Substitutions in a nanobody designed against a bacterial carrier domain

The target is a carrier domain-containing protein from Actinomycetes.

Target sequence: MENTELAERLRAVFTDVMGTPPVNGLKTMPEDTENWDSLAQVRLFTAVERDFGLVLPKQLMLIGPDLGAFATAMDSAQ

Starting nanobody, numbered sequentially along the chain: EVQLVESGGGLVQPGGSLRLSCTASGMITDILMMGWYRQAPGNQRELAATIILDYYPKYADSVKGRFTISRDKNTVYLQMNSLKPEDTAVYYCHLVFLDEYGDLVEYWGQGTQVTVSS

Predicted starting complex, target first:
């Protein structure tokens, strides 16, 4: 239940920042997303920290392999 | 209140070099990105180079190996070597920071002309 809620909230934040939903769930990559550039990555990082009240590793401001990197870091920051 | 002061543009021959600088002043707290976009006539503004936080550079493919970005506090530098006519554009300083309320804020410089011509 909580993992599903986390995933749905992350999807909503992603959609708000990028303007489109993630096309491949947590495996969605910048290559799959037209608007996912360096600025968008920084916006996504700040939006996730703010919406979830978390402190995430700064390395996530750098373009990572996929959206799952955020989910993994969010679980660890619990 | 935030001001970006750009310098270092000009006219240069192909193969030449220029060094751009941009200094941000005002109420700036937590810089996330600082860098340069460029716009040639008739084109959209595009990324040339940016530095994320104060250590991770990102470059457009068209400038990799020729341009080097660096940052010292509130000043960002772009060393442009092996310049080509295709690099002719107005170069705009770009600043992204978190303000005192935690909101992400962007600022743009007025632009500096770089012209690469024989």

All structures and effects on binding described here are computed rather than measured.

The first design changes M to Y at position 33, in CDR1 of the nanobody, and predicted binding is weaker. M33 lies against S38, L39 and V42 on a target helix, whereas Y33 keeps S38 and L39 but loses V42. A flexible methionine probably follows this surface better than a rigid ring can. The starting nanobody remains the best design so far.

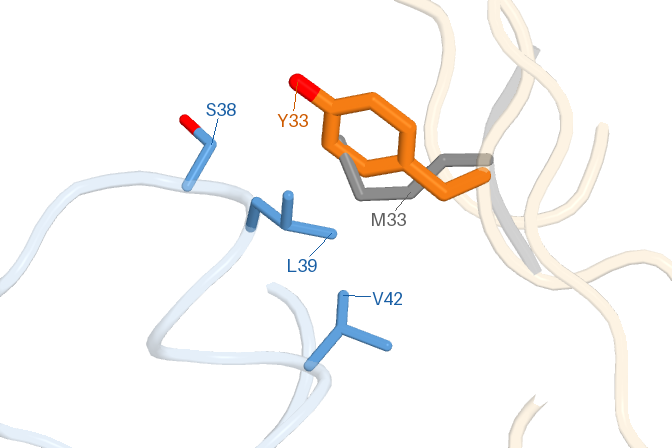
M to Y at position 33 beside target S38, L39 and V42, with the old side chain gray, the new one orange and the target's residues blue. Throughout, dashed lines are the polar contacts of just the one model drawn; the text counts only contacts that most of the models share.

The second design combines L to F at position 53 and Y to K at position 55, both in CDR2, with G to Y at position 102 in CDR3. Predicted binding is much weaker. Beforehand, L53 rests on target K58 and M61, while Y55 grazes target L62 and G102 grazes target R50. The variant cannot be placed reliably on the target, so its new contacts are unknown and no single substitution can be blamed.

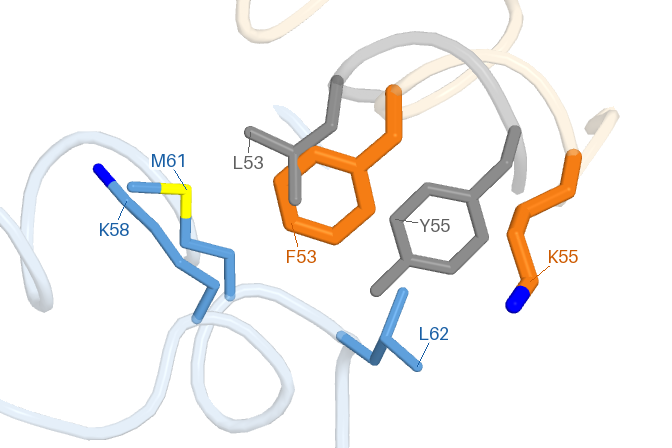
L to F at position 53 and Y to K at position 55, with target K58, M61 and L62.

Next come L to V at position 53, Y to L at position 56 and D to A at position 103. The set is predicted to be very harmful. The original residues supply packing on target K58 and M61, packing on target L62 and a salt bridge to target R50, respectively. No dependable complex emerges, perhaps because shrinking all three removes support from both CDR2 and CDR3.

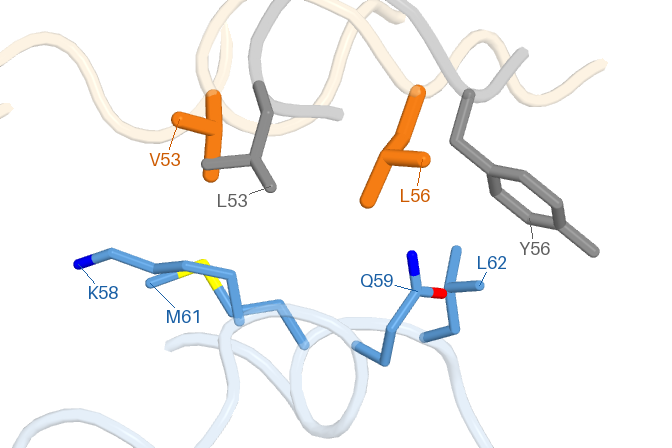
L to V at position 53 and Y to L at position 56, with target K58, Q59, M61 and L62.

The fourth design changes D to E at position 30, I to V at position 52 and D to Y at position 103. Predicted binding is stronger. D30 has no stable partner, but E30, longer by one methylene group, forms a salt bridge with target K58. V52 keeps the contact that I52 makes with target L62 and adds target M61. Y103 gives up the salt bridge to target R50 and lies against that arginine instead, a common arrangement for an aromatic ring. Any of these could account for the gain, and all three are carried forward in the new best design so far.

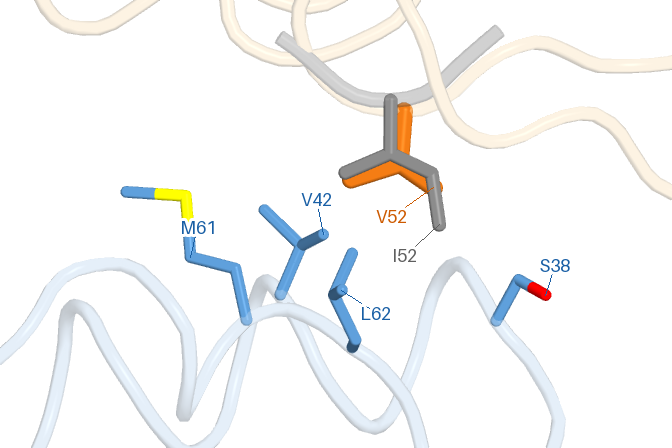
I to V at position 52, with target S38, V42, M61 and L62.

On this background, K to L at position 58, V to L at position 96 and Y to D at position 103 are together predicted to be harmful. Nanobody position 58 stays at the fringe of the interface, and D103 restores the salt bridge to target R50 in place of the ring contact. L96 meets target V42, whereas V96 meets target L39, and the nanobody's L104 loses its own contact with V42. The larger residue at 96 may crowd its neighbor, although its effect is not isolated.

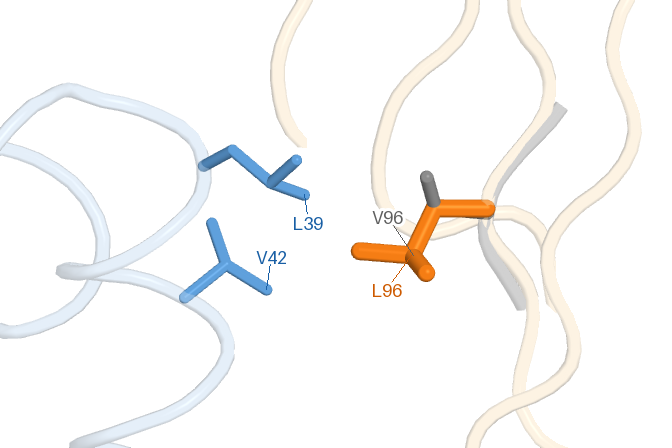
V to L at position 96, with target L39 and V42.

The sixth design has one substitution, L to H at position 104 in CDR3, and predicted binding is much weaker. L104 sits against target V42 and R43, and with histidine there the nanobody finds no well-defined placement. In this background, the leucine's nonpolar contact appears to be needed.

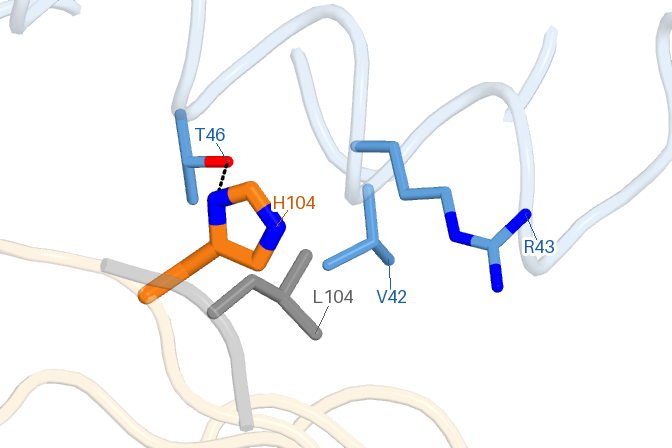
L to H at position 104, with target V42, R43 and T46.

Changing T to N at position 50, in CDR2, is predicted to be harmless, leaving binding about the same. Both small polar residues only brush target S38. A backbone hydrogen bond appears between the nanobody's Y101 and target R50, without an evident benefit. The fourth design remains the best design so far.

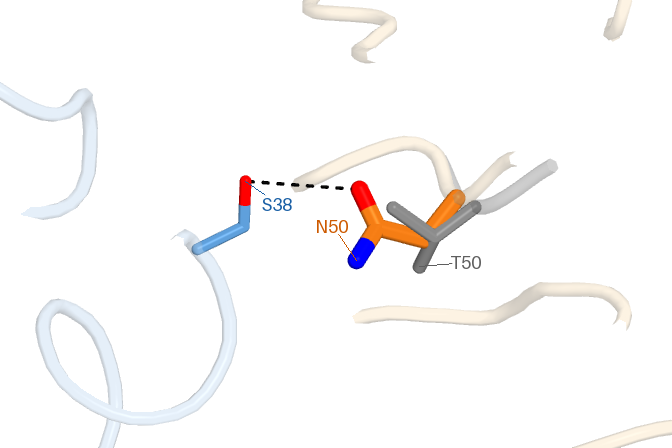
T to N at position 50, with target S38.

The eighth design carries V to F at position 52, Y to F at position 55 and L to V at position 104. Its predicted binding is far weaker. V52 normally fits against target M61 and L62, Y55 lightly touches L62, and L104 covers target V42 and R43. The variant's position is too uncertain for contacts to be read. A ring may be too large at 52, or valine too short at 104.

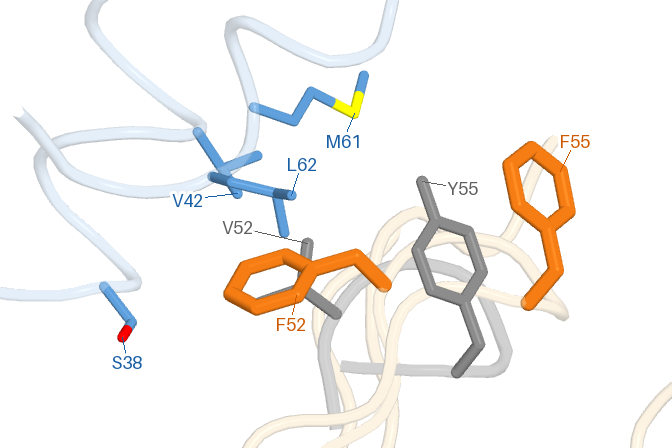
V to F at position 52 and Y to F at position 55, with target S38, V42, M61 and L62.

With L to W at position 32, Y to A at position 56 and K to F at position 58, predicted binding is weaker. W32 keeps the leucine's contacts with target V42 and M61 and also reaches target F45. The nanobody's L53 and Y55 gain contacts with target K58, and Y55 forms a hydrogen bond to the backbone of target Q59. However, A56 no longer holds target L62, V96 leaves target L39, and F58 remains peripheral. The added contacts apparently do not make up for those lost.

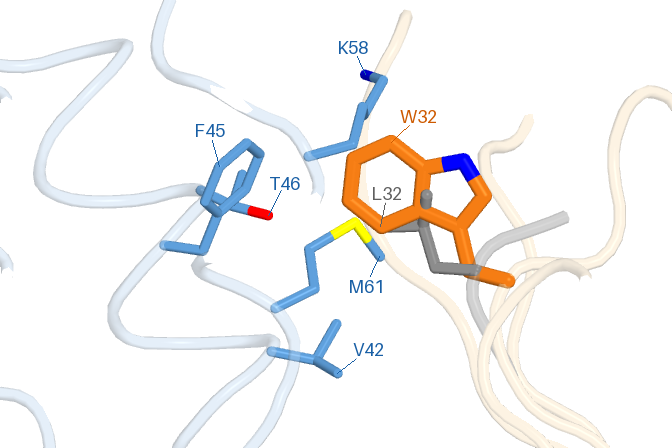
L to W at position 32, with target V42, F45, T46, K58 and M61.

The tenth design changes only K to N at position 58, in CDR2, and the substitution is predicted to be helpful. The lysine merely skims target S38 and I63, while the shorter asparagine forms a hydrogen bond with S38. Nearby, the nanobody's Y55 settles onto target L62 and Y56 forms a hydrogen bond to the backbone of target I63. A compact amide suits the serine hydroxyl and may let CDR2 sit closer. With N58 retained, this becomes the best design so far.

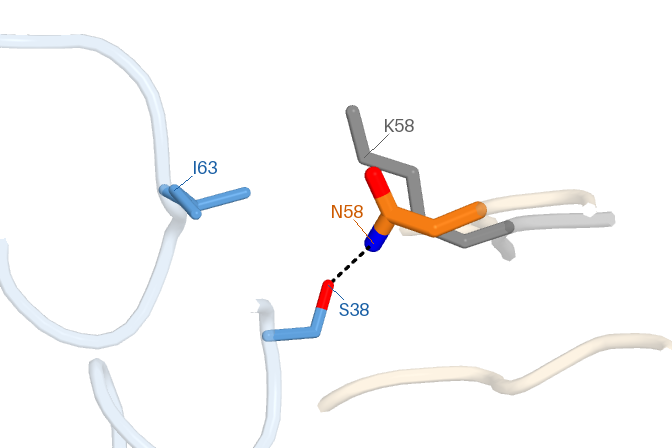
K to N at nanobody position 58, with target S38 and I63.

The next design introduces V to H at position 52, Y to G at position 55 and L to I at position 104. Predicted binding is much weaker. In the best design so far, V52 contacts target V42, M61 and L62, Y55 contacts L62, and L104 contacts target V42, R43 and T46. The variant yields no trustworthy complex. A polar ring at 52 and no side chain at 55 plausibly undermine the nonpolar packing around L62, though the branched isoleucine may also contribute.

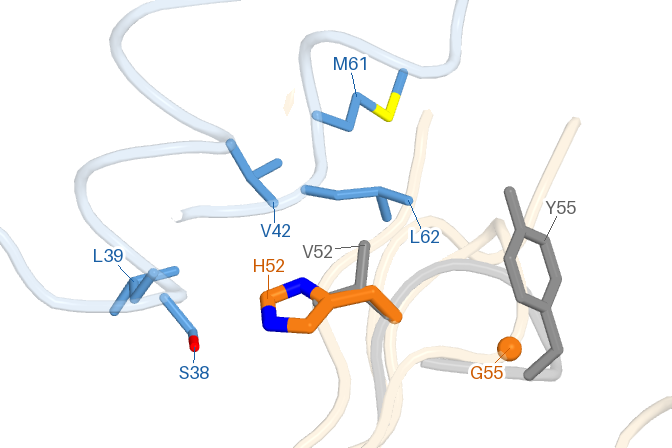
V to H at position 52 and Y to G at position 55, with the variant laid onto the earlier design's pose beside target S38, L39, V42, M61 and L62.

The twelfth design combines T to N at position 50, F to Y at position 97 and L to H at position 104. Predicted binding is stronger. H104 gives up target V42, stays against target R43 and T46, and adds a hydrogen bond to T46 that leucine cannot make. N50 now forms a hydrogen bond with target S38, while position 97 has no lasting target contact with either ring. The hydrogen bonds from Y56 and N58 disappear, as does the packing of V96 on target L39.

In the fourth design's background, H104 alone is predicted to be very harmful and N50 alone harmless. Their value therefore seems to depend on the surrounding residues, which now include N58 and Y97, and the contacts do not show which partner matters. All three substitutions pass into the new best design so far.

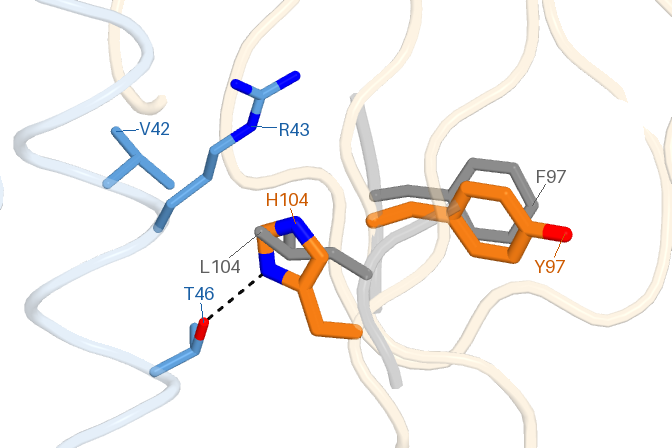
L to H at position 104 and F to Y at position 97, with target V42, R43 and T46.

Changing E to R at position 30, L to S at position 53 and L to I at position 98 is predicted to be very harmful. The variant has no reliable binding geometry. Arginine puts a positive charge where E30 pairs with target K58, and serine removes most of the nonpolar surface that L53 offers target M61. Either seems a likelier cause than the change to L98, which only grazes target T46.

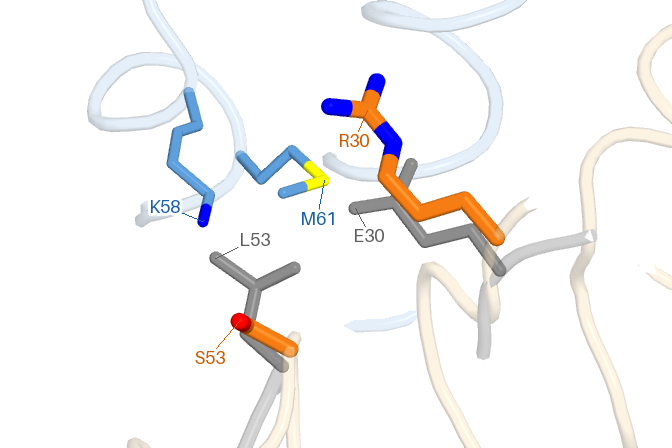
L to S at position 53 and E to R at position 30, with target K58 and M61.

The fourteenth design alters CDR3 with H to F at position 94, L to N at position 98 and H to Y at position 104. Predicted binding is essentially unchanged. F94 lies on target L39 just as H94 does, and N98 loses a marginal contact with target T46. Y104 keeps the packing on T46 but not the hydrogen bond or the contact with target R43, and Y103 stops packing on target R50. The contacts do not explain why these losses are tolerated. The twelfth design is still the best design so far.

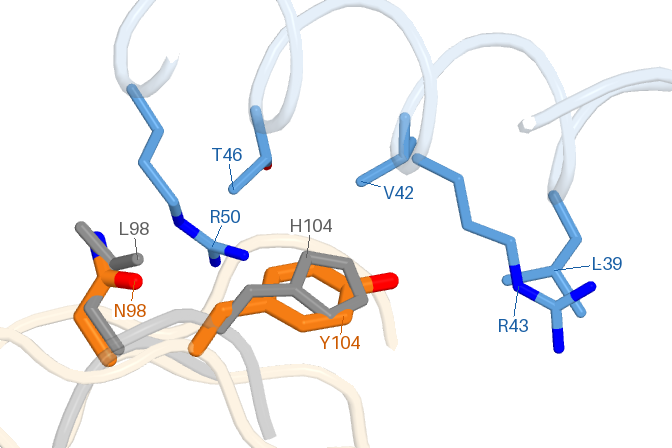
H to Y at position 104 and L to N at position 98, with target L39, V42, R43, T46 and R50.

Y to H at position 56, Y to D at position 103 and H to L at position 104 together make predicted binding weaker. H56 still touches target L62. D103 forms a salt bridge with target R50, replacing the tyrosine's packing and hydrogen bond, and L104 regains target V42 but loses the hydrogen bond to target T46. Elsewhere, E106 gains target L39 and N58 leaves target S38. The tyrosine and histidine pair in CDR3 may suit this helix better, but the change at 56 could also be responsible.

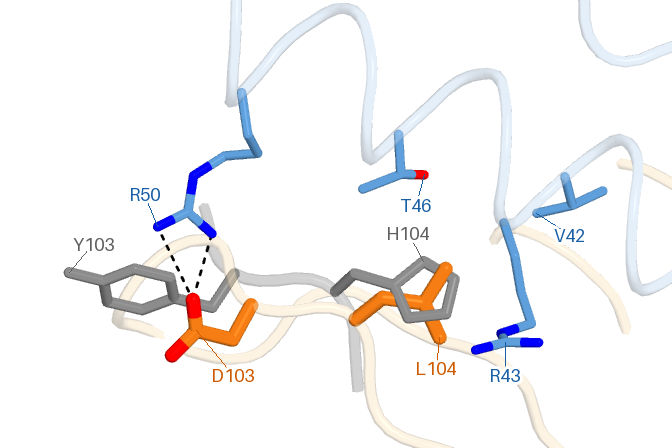
H to L at position 104 and Y to D at position 103, with target V42, R43, T46 and R50.

The sixteenth design changes Y to H at position 56 alone, and predicted binding is much weaker. The smaller, more polar ring remains on target L62, yet in CDR3, H104 loses its contact with target R43 and its hydrogen bond to target T46. Y56 may help set the orientation of the whole nanobody. The same substitution costs less alongside D103 and L104, suggesting that H104 is particularly sensitive to that orientation.

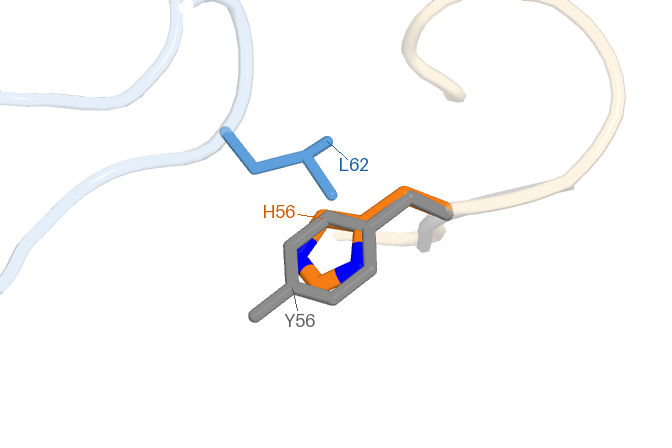
Y to H at position 56, with target L62.

The combination of E to D at position 30, L to F at position 53 and L to R at position 98 is predicted to be harmful. The shorter D30 loses the salt bridge to target K58. F53 keeps target M61 and adds K58, but the neighboring V52 loses M61, possibly displaced by the ring. R98 turns a marginal position into a salt bridge with target E49, which is not enough to offset the other changes.

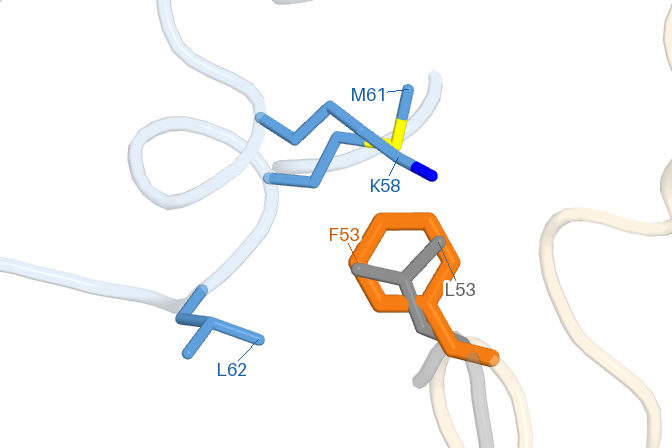
L to F at position 53, with target K58, M61 and L62.

The eighteenth design restores three starting residues: N to K at position 58, Y to D at position 103 and H to L at position 104. Predicted binding is weaker. D103 again pairs with target R50, L104 covers target V42, R43 and T46, and V96 returns to target L39. In exchange, the ring contact with R50 and the hydrogen bond to T46 are lost. The nanobody's K58 only brushes target S38, and N50 loses its hydrogen bond to that serine, supporting the idea that the two asparagines work together.

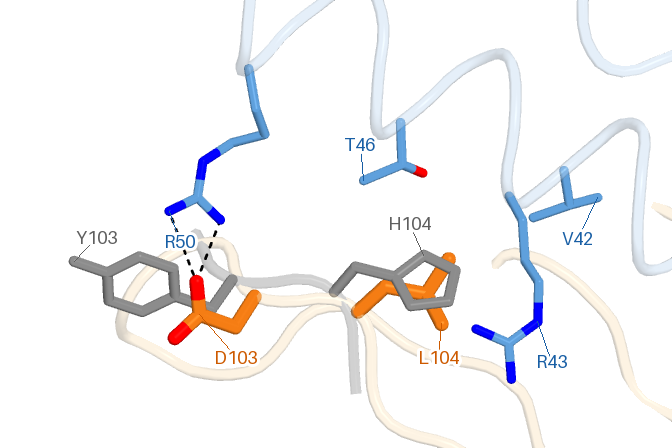
H to L at position 104 and Y to D at position 103, with target V42, R43, T46 and R50.

With Y to R at position 56, H to R at position 94 and V to P at position 96, predicted binding is far weaker. Y56 ordinarily rests on target L62 and H94 on target L39, while V96 lightly touches target L39 and V42. The variant cannot be positioned with confidence. Both arginines bring charge to sites facing leucines, and proline may distort the base of CDR3.

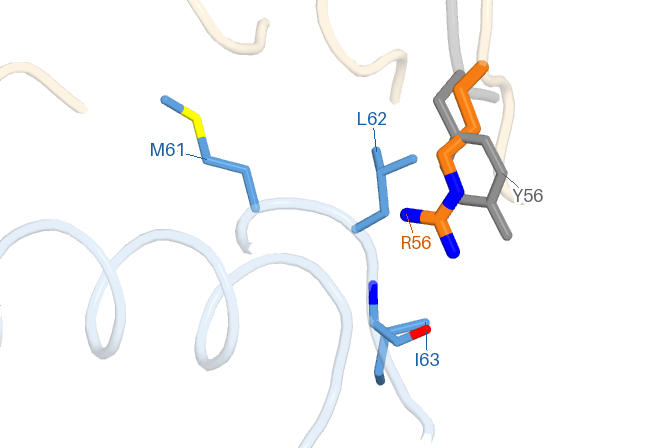
Y to R at position 56, with the variant laid onto the earlier design's pose beside target M61, L62 and I63.

The twelfth design is the best overall. Its interface is modelled with confidence, and its predicted binding is much stronger than that of the starting nanobody. It carries E30, N50, V52, N58, Y97, Y103 and H104.

Final sequence: EVQLVESGGGLVQPGGSLRLSCTASGMITEILMMGWYRQAPGNQRELAANIVLDYYPNYADSVKGRFTISRDKNTVYLQMNSLKPEDTAVYYCHLVYLDEYGYHVEYWGQGTQVTVSS

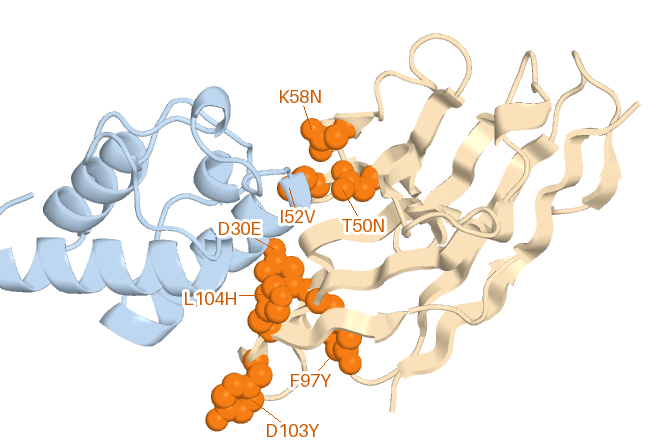
The final complex, with the target pale blue, the nanobody pale orange and the side chains that differ from the start as orange spheres.

Against this target, the predictions favor a nonpolar center of moderately sized side chains. The nanobody's L32, M33, V52 and L53 together cover target L39, V42, M61 and L62. Y56 adds a large ring against L62, and H94, or a phenylalanine in its place, lies on L39. Around this center, the predictions favor a glutamate at 30 long enough to reach target K58, and compact amides at 50 and 58 beside target S38. In CDR3 they favor Y103 against target R50 and H104 against target R43 and T46, with E106 pairing with R43. Histidine at 104 is favored only in the background containing N50, Y56, N58 and Y97.

The clearest substitutions to avoid are tyrosine at 33 and histidine at 56, each predicted to be harmful on its own. Rings at 52, replacements for L53, other replacements for Y56 and a return to aspartate at 103 appear only in designs with weaker predicted binding, though always alongside other substitutions. Overall, the predictions favor keeping the nonpolar center intact and choosing the polar residues around it as a set.